The starting design is a 114-residue nanobody (VHH) against a rhodanese domain-containing protein from Sutterellaceae. All structures and binding outcomes are computed rather than measured.

Target: MNLRIAAAAFSAVAMLCSSVYAQEPVNPQPATPLTYENPAYQKITPDVAKKMMEEGGVVVIDVREPNEYAEGHVKGAVNVPLSTLKPGVKLEAAPDLNQKVLVQCKSGVRAEKASKILVESGYKHVYNFYGTSQWPFGLVK

Starting design: QVQLVETGGGLVQPGGSLRLSCTASGFTLSKYVTTWYRQAPGKQRELVAVINGLDDWTNYTDSVRGRFTISRDNTKNMVYLQMNSLKPEDTAVYYCNVQSGNSWGQGTQVTVSS

Predicted structure:
Amino acid sequence: MNLRIAAAAFSAVAMLCSSVYAQEPVNPQPATPLTYENPAYQKITPDVAKKMMEEGGVVVIDVREPNEYAEGHVKGAVNVPLSTLKPGVKLEAAPDLNQKVLVQCKSGVRAEKASKILVESGYKHVYNFYGTSQWPFGLVK
Amino acid sequence: QVQLVETGGGLVQPGGSLRLSCTASGFTLSKYVTTWYRQAPGKQRELVAVINGLDDWTNYTDSVRGRFTISRDNTKNMVYLQMNSLKPEDTAVYYCNVQSGNSWGQGTQVTVSS
């Protein structure tokens, strides 16, 4: 009887562990799809963006306005305000359309708009990594 | 309905191996960047491994580089994490995620203990 009780308790613990992650409504909350779907565009987390920056071969674009950039920005980011971007743009910092371009703003909204323009301009590898409000690795001036 | 499910966790001894699986339903994993994260008790969730859905680019956090391998099987709509040479420090709940972190799986417990 004690062994069956122990086995039942172990099973109950296992079921409890499984049910913890089945809590309504966090899961199965739908995966947030890309609001703009294109093979040249992906959203990535700040952690992934950081790894790409450490590996190198990327250009980082901050699409906020210049005063926001001056108050603090991601290290290595070049300021290219969304207000200056038009279809057909060729970024001075990324003249090669095959260049991996990481795009950010404050929260990711302006970055998505900028990313659409860059993809429409022919950039093949555009990554939205949200913005300074989600960036945990510090800002520079 | 879209969903991510992690499986393959368990109890292993130091030096052992486990293979975690991330299965997606309701969407195609290969269209997205897929990440493995882990969270140990009392710690923040941390990146473990990443695979780009479009070009198979991969990267790892330094503490697992050379021991863990992320891979995918597009025919099964699955991403894997092969974990070798496991250490007590690898004990955590492991999660797979797409895009941002708003689409977490339920997690799978990995415990590395004598």

Numbering is sequential along each chain, not by an antibody scheme. The binder's CDR1 lies against target L34, Q42 and I44, and its CDR3 against target A31, T32 and Y130. CDR2 reaches target P39 and Y127 and covers a helix bearing V48, K51, M52 and E55. The framework also takes part, with Y37 hydrogen-bonded to target T45 and L47 resting on target D47 and K51.

## Round 1: K31T

In the K31T variant, predicted recognition of the target is poorer than in the starting design. K31, in CDR1, forms a backbone hydrogen bond to target Q42, whereas the variant has no reliable pose. Threonine is shorter and uncharged but offers the same backbone groups, so this contact does not explain the decline.

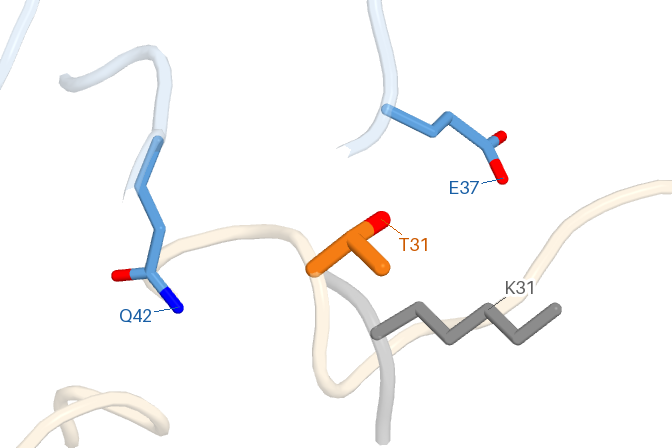
K31T near target E37 and Q42, with the old side chain in gray, the new one in orange and target residues in blue. In every panel, a dashed line is a polar contact in that particular model; some don't hold up in repeat predictions, and the text doesn't count them.

## Round 2: L54M+G101Q

With L54M+G101Q, the binder is predicted to bind far less readily. In CDR2, L54 rests on target P39 and Q42, while G101 in CDR3 has no lasting contact. The variant cannot be placed with confidence. A more flexible methionine or the loss of glycine's backbone freedom could be responsible, and the starting design remains the working design.

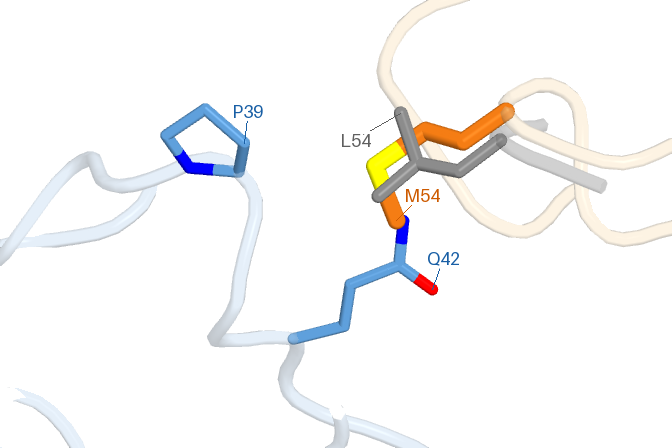
L54M beside target P39 and Q42, with the variant overlaid on the earlier pose.

## Round 3: W57F

W57F severely impairs predicted binding. W57, in CDR2, lies against M52 and E55 on the target helix and hydrogen-bonds to E55. Phenylalanine has a smaller ring and no NH donor, and the variant finds no dependable pose. This suggests that the helix favors the indole's combination of breadth and hydrogen bonding.

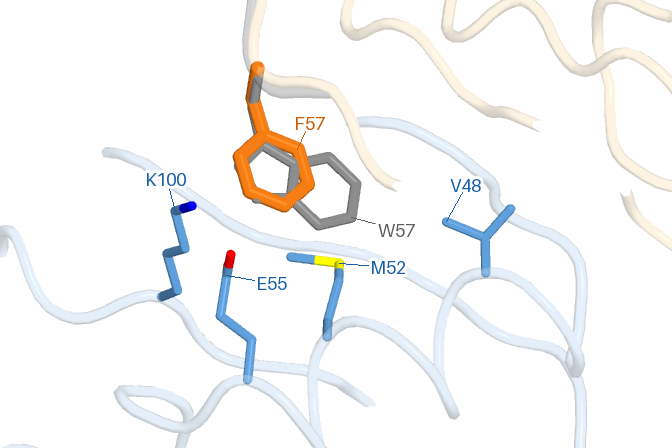
W57F with target V48, M52, E55 and K100, the variant superposed on the earlier pose.

## Round 4: Y32V+D55W

The Y32V+D55W variant is expected to bind far less tightly than the working design. Y32 in CDR1 contacts target L34, and D55 in CDR2 only grazes target K100. One replacement removes an aromatic ring, and the other puts a bulky ring in place of a negative charge near a lysine. Either could explain why no convincing pose remains.

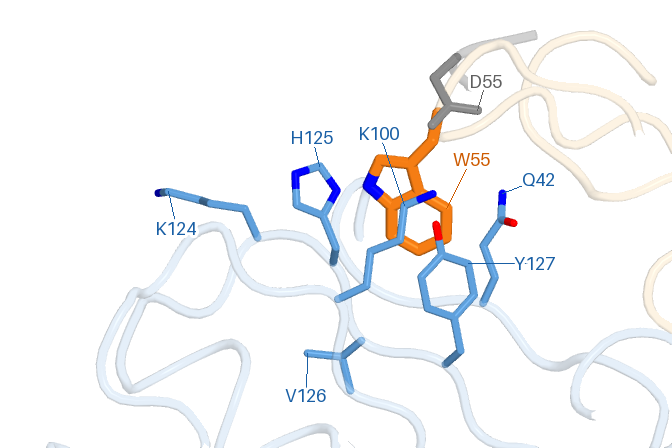
D55W near target Q42, K100 and Y127, with the variant overlaid on the earlier pose.

## Round 5: D55S

D55S yields a much looser binder in the prediction, with no reliable pose. Although D55 scarcely contacts target K100, both variants lacking it fare badly, whether the new side chain is large or small. Attraction to the lysine, or a role in shaping the CDR2 turn, would fit both results. The working design is still unchanged.

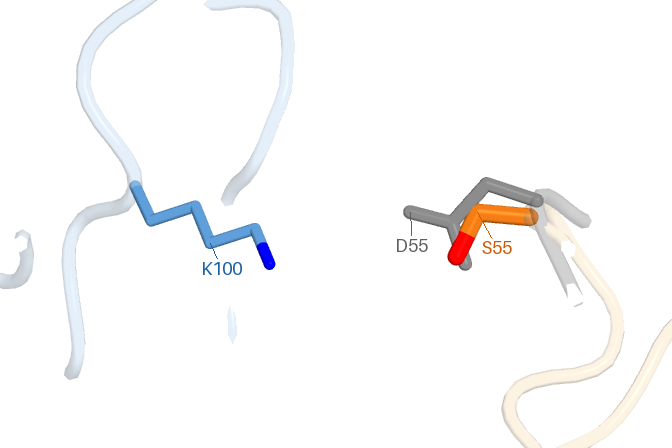
D55S and target K100, with the variant superposed on the earlier pose.

## Round 6: K31T+N52L

In the K31T+N52L variant, predicted recognition is greatly improved, and both replacements enter the working design. In CDR2, N52 hydrogen-bonds to target Y127, whereas L52 packs against both that ring and target M52. T31 only brushes target P39 and Q42. The pose shifts, bringing binder S100 onto target I44 and taking binder L54 off target Q42.

Because K31T alone is unfavorable, the gain points to N52L. The methionine and tyrosine apparently form a patch better served by a nonpolar side chain than by an amide.

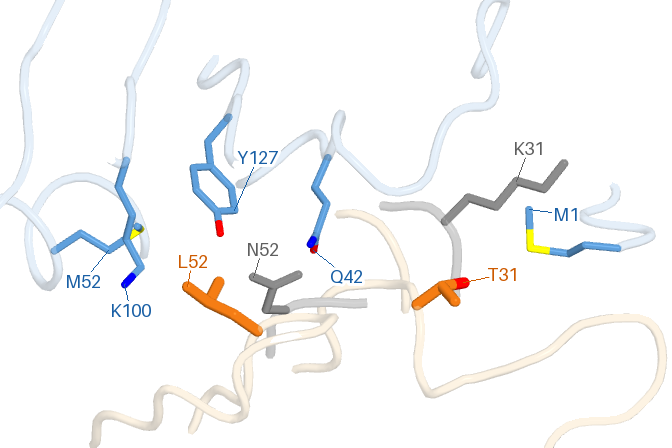
K31T+N52L, with target residues including Q42, M52, K100 and Y127.

## Round 7: L54Y+G101L

With L54Y+G101L, the binder is predicted to bind far more readily, and the pair is carried forward. Y54 keeps the leucine's contact with target P39, now offering a ring, a common partner for proline. L101 forms a backbone-to-backbone hydrogen bond with target T32, where glycine had no lasting contact.

As the pose moves, binder N59 gains a hydrogen bond to target E55, and binder Q99 meets target I44 and bonds to the backbone of target T45. Binder W57 leaves target K51, and binder S100 leaves target I44. The benefit may come from this reseating and cannot be assigned to either replacement alone.

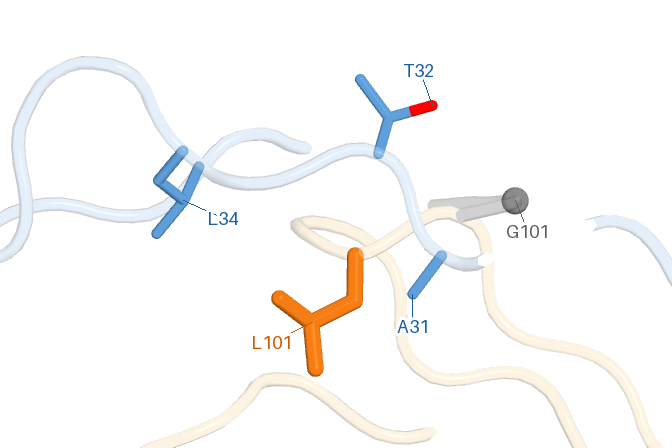
G101L near target A31, T32 and L34, with the previous binder overlaid on the new pose.

## Round 8: T35N+L52V

T35N+L52V impairs predicted binding. Position 35, at the end of CDR1, only skims target V48 as either residue. L52 packs against target M52, K100 and Y127, but the shorter valine hardly reaches M52 and Y127. The pose shifts, and despite new contacts elsewhere, binder Y37 loses target D47 and binder N59 loses its bond to target E55. An underfilled patch is a plausible cause, though T35N may contribute.

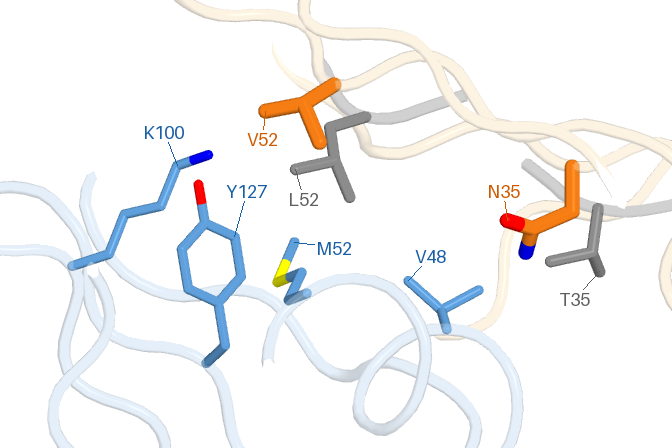
T35N+L52V with target V48, M52, K100 and Y127.

## Round 9: V33I+S100I

The V33I+S100I variant is expected to bind far less tightly than the working design. V33, in CDR1, fits against target Q42, I44 and Y127. S100, in CDR3, touches target L34 and hydrogen-bonds to target Q42 and the K43 backbone. The variant has no trustworthy pose. Isoleucine may crowd the first site, and it removes the hydroxyl from the second, but the two effects are not separated.

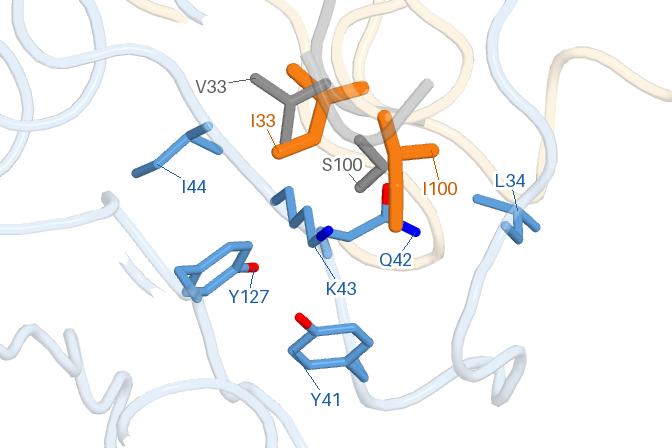
V33I+S100I among target L34, Y41, Q42, K43, I44 and Y127.

## Round 10: V33T

V33T yields a binder predicted to be about equivalent to the working design, which keeps valine. The similarly shaped threonine retains the backbone bond to target Q42 and the contact with I44, adding a further bond to Q42 but losing target Y127. Binder G53 gains a bond to target Q42, while binder T31 and S100 lose theirs. These exchanges appear to cancel.

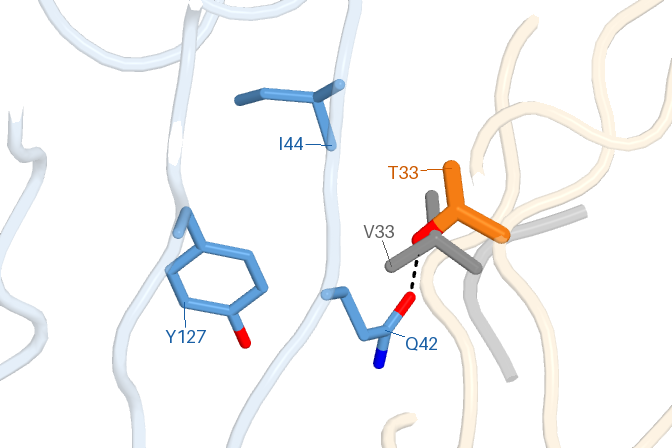
V33T against target Q42, I44 and Y127.

## Round 11: L101V

In the L101V variant, predicted recognition roughly equals that of the working design, and leucine stays. The backbone bond to target T32 disappears, leaving V101 without a lasting contact. Nearby, binder Q99 trades its hydrogen bonds to target T45 for one to target Y130. The T32 bond therefore seems dispensable, perhaps because CDR3 can rearrange to compensate.

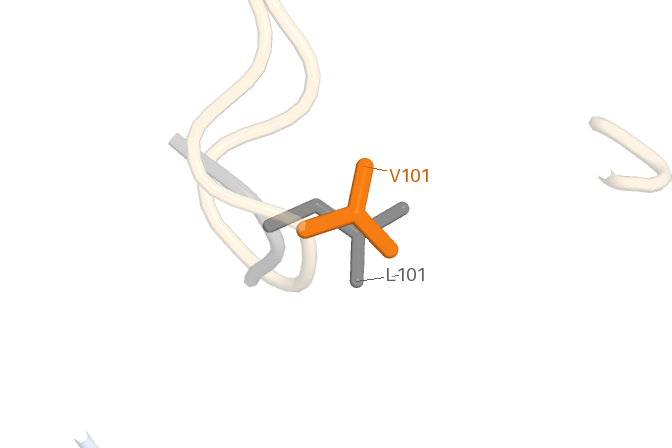
L101V, with the previous binder overlaid on the new pose and no target residue close enough to be drawn.

## Round 12: L52I

With L52I, the binder is predicted to bind about as before, and the replacement is not adopted. Isoleucine keeps the packing against target M52 and Y127 but not K100, which binder Y54 now contacts. Together with the asparagine and valine results, this suggests that the patch favors a nonpolar side chain of leucine's size and accepts either branching pattern.

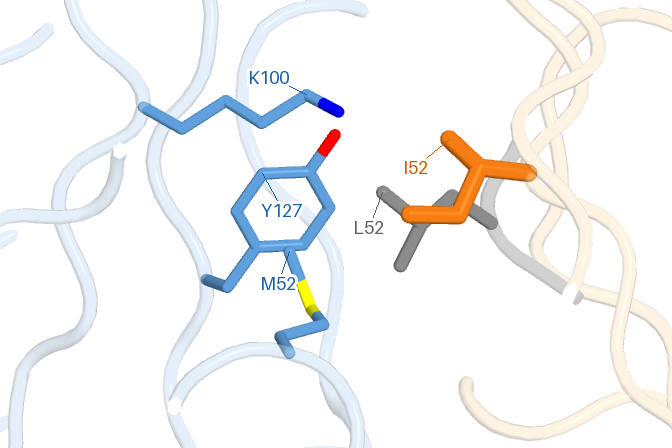
L52I beside target M52, K100 and Y127.

## Round 13: T31P

T31P improves predicted binding and joins the working design. In the current pose T31 has a backbone hydrogen bond to target Q42. Proline keeps this bond, necessarily through its carbonyl, and adds packing against target P39. Binder Y37 gains target V26 and binder S100 gains a backbone bond to target K43, while binder V33 loses its bond to target Q42. The ring may help both by adding nonpolar contact and by stiffening CDR1.

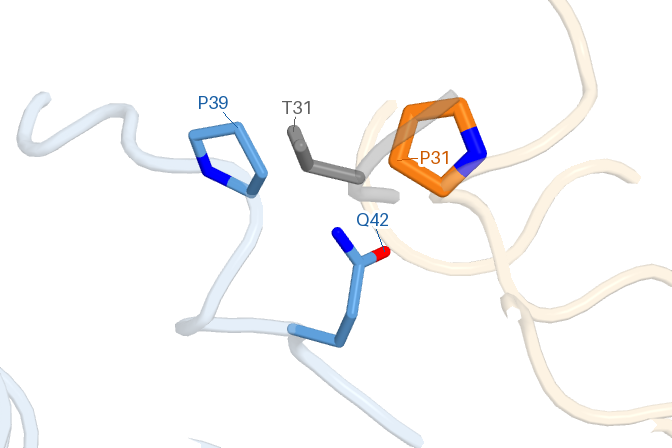
T31P next to target P39 and Q42.

## Round 14: Y32G

The Y32G variant is expected to bind far less tightly than the working design. Position 32 only grazes target Q42 as either residue, so direct contact does not explain the loss. The pose shifts, separating binder Y37 from target V26 and binder L47 from target V48, and breaking a backbone bond between binder S100 and target K43. The tyrosine may support the shape of CDR1, which would also fit the result for Y32V+D55W.

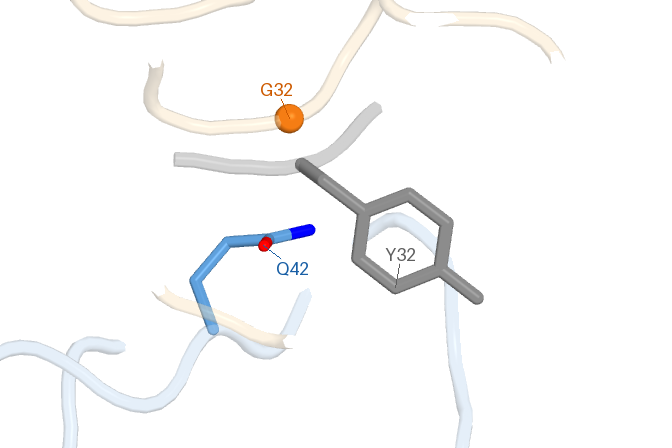
Y32G near target Q42.

## Round 15: Q99E+S100R

Q99E+S100R yields a looser binder in the prediction. In CDR3, Q99 hydrogen-bonds to target N27 and T45. Glutamate, lacking the amide NH2, stays against target I44 and T45 but bonds to target Y130 instead. R100 gives up serine's bonds to target Q42 and K43 and reaches the backbone of target Y36 and Y41.

The pose shifts, and binder Y37 and L47 lose packing against target V26, D47 and V48. The new CDR3 contacts may come at the framework's expense, though neither replacement is isolated.

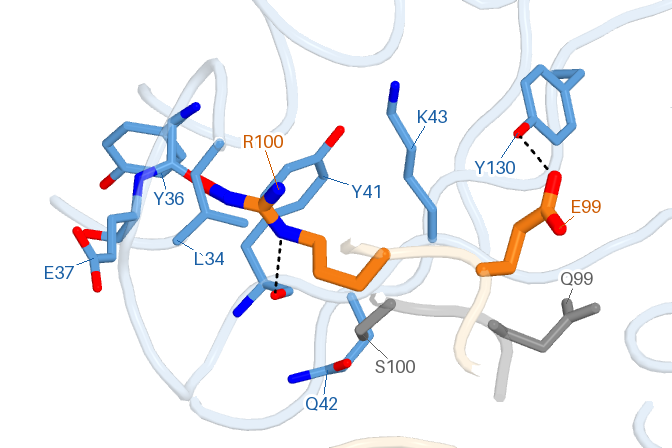
Q99E+S100R among target residues including Y36, Y41, Q42, K43 and Y130.

## Round 16: Q99S+N102D

In the Q99S+N102D variant, predicted recognition is poorer than in the working design. The short serine only brushes target K43 and T45, losing glutamine's hydrogen bonds and its packing against target I44. N102, also in CDR3, rests on target N27, whereas aspartate makes no lasting contact. The pose shifts, and binder Y37 loses its bond to target D47. Lost reach at 99 or added charge at 102 could account for the decline.

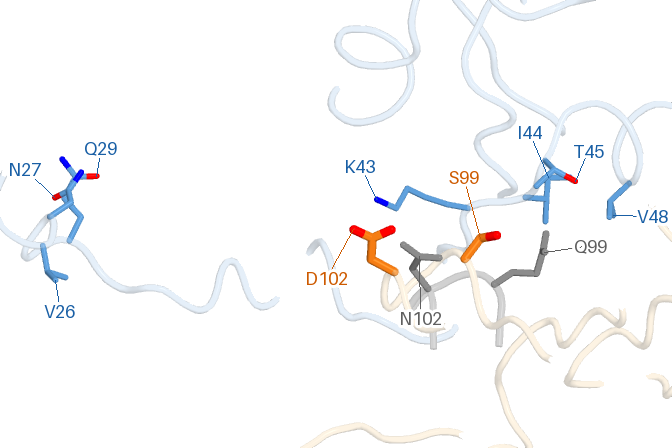
Q99S+N102D with target residues including N27, K43, I44 and T45.

## What the predictions favor

The best design overall is the working design from round 13, which differs from the start by K31P+N52L+L54Y+G101L. It has a confidently modelled interface and far better predicted binding than the start.

Final design: QVQLVETGGGLVQPGGSLRLSCTASGFTLSPYVTTWYRQAPGKQRELVAVILGYDDWTNYTDSVRGRFTISRDNTKNMVYLQMNSLKPEDTAVYYCNVQSLNSWGQGTQVTVSS

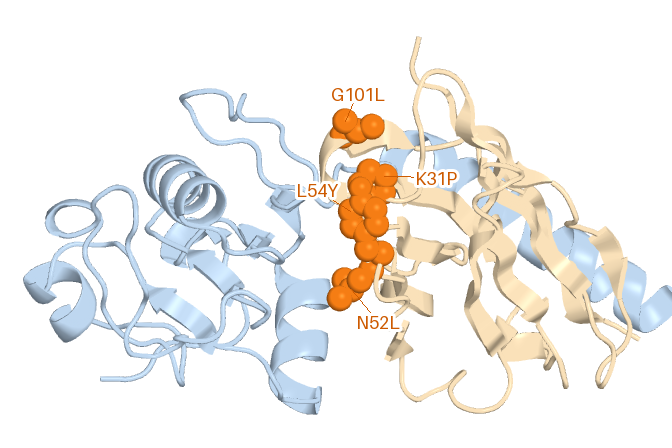
The final complex, with the target in pale blue, the binder in pale orange and side chains that differ from the start as orange spheres.

Against the target helix and neighboring Y127, the predictions favor leucine or isoleucine at binder position 52 and tryptophan at 57. They also favor aspartate at 55, which forms a salt bridge with target K100 in the final design. Binder Y37, L47, V50 and N59 complete the contact with the helix, although no replacements test them.

Along target P39 to T45, the favored binder residues are proline at 31, a compact valine or threonine at 33, and the neutral hydrogen-bonding Q99 and S100, whose alternatives appear only in paired replacements. Y54 and L101 are favored as a pair, with valine also accepted at 101.

The clearest changes to avoid are shrinking the ring at binder position 57, removing the acid at 55 and stripping the side chain from 32. The last two show that a residue with little direct target contact can still matter greatly to predicted binding.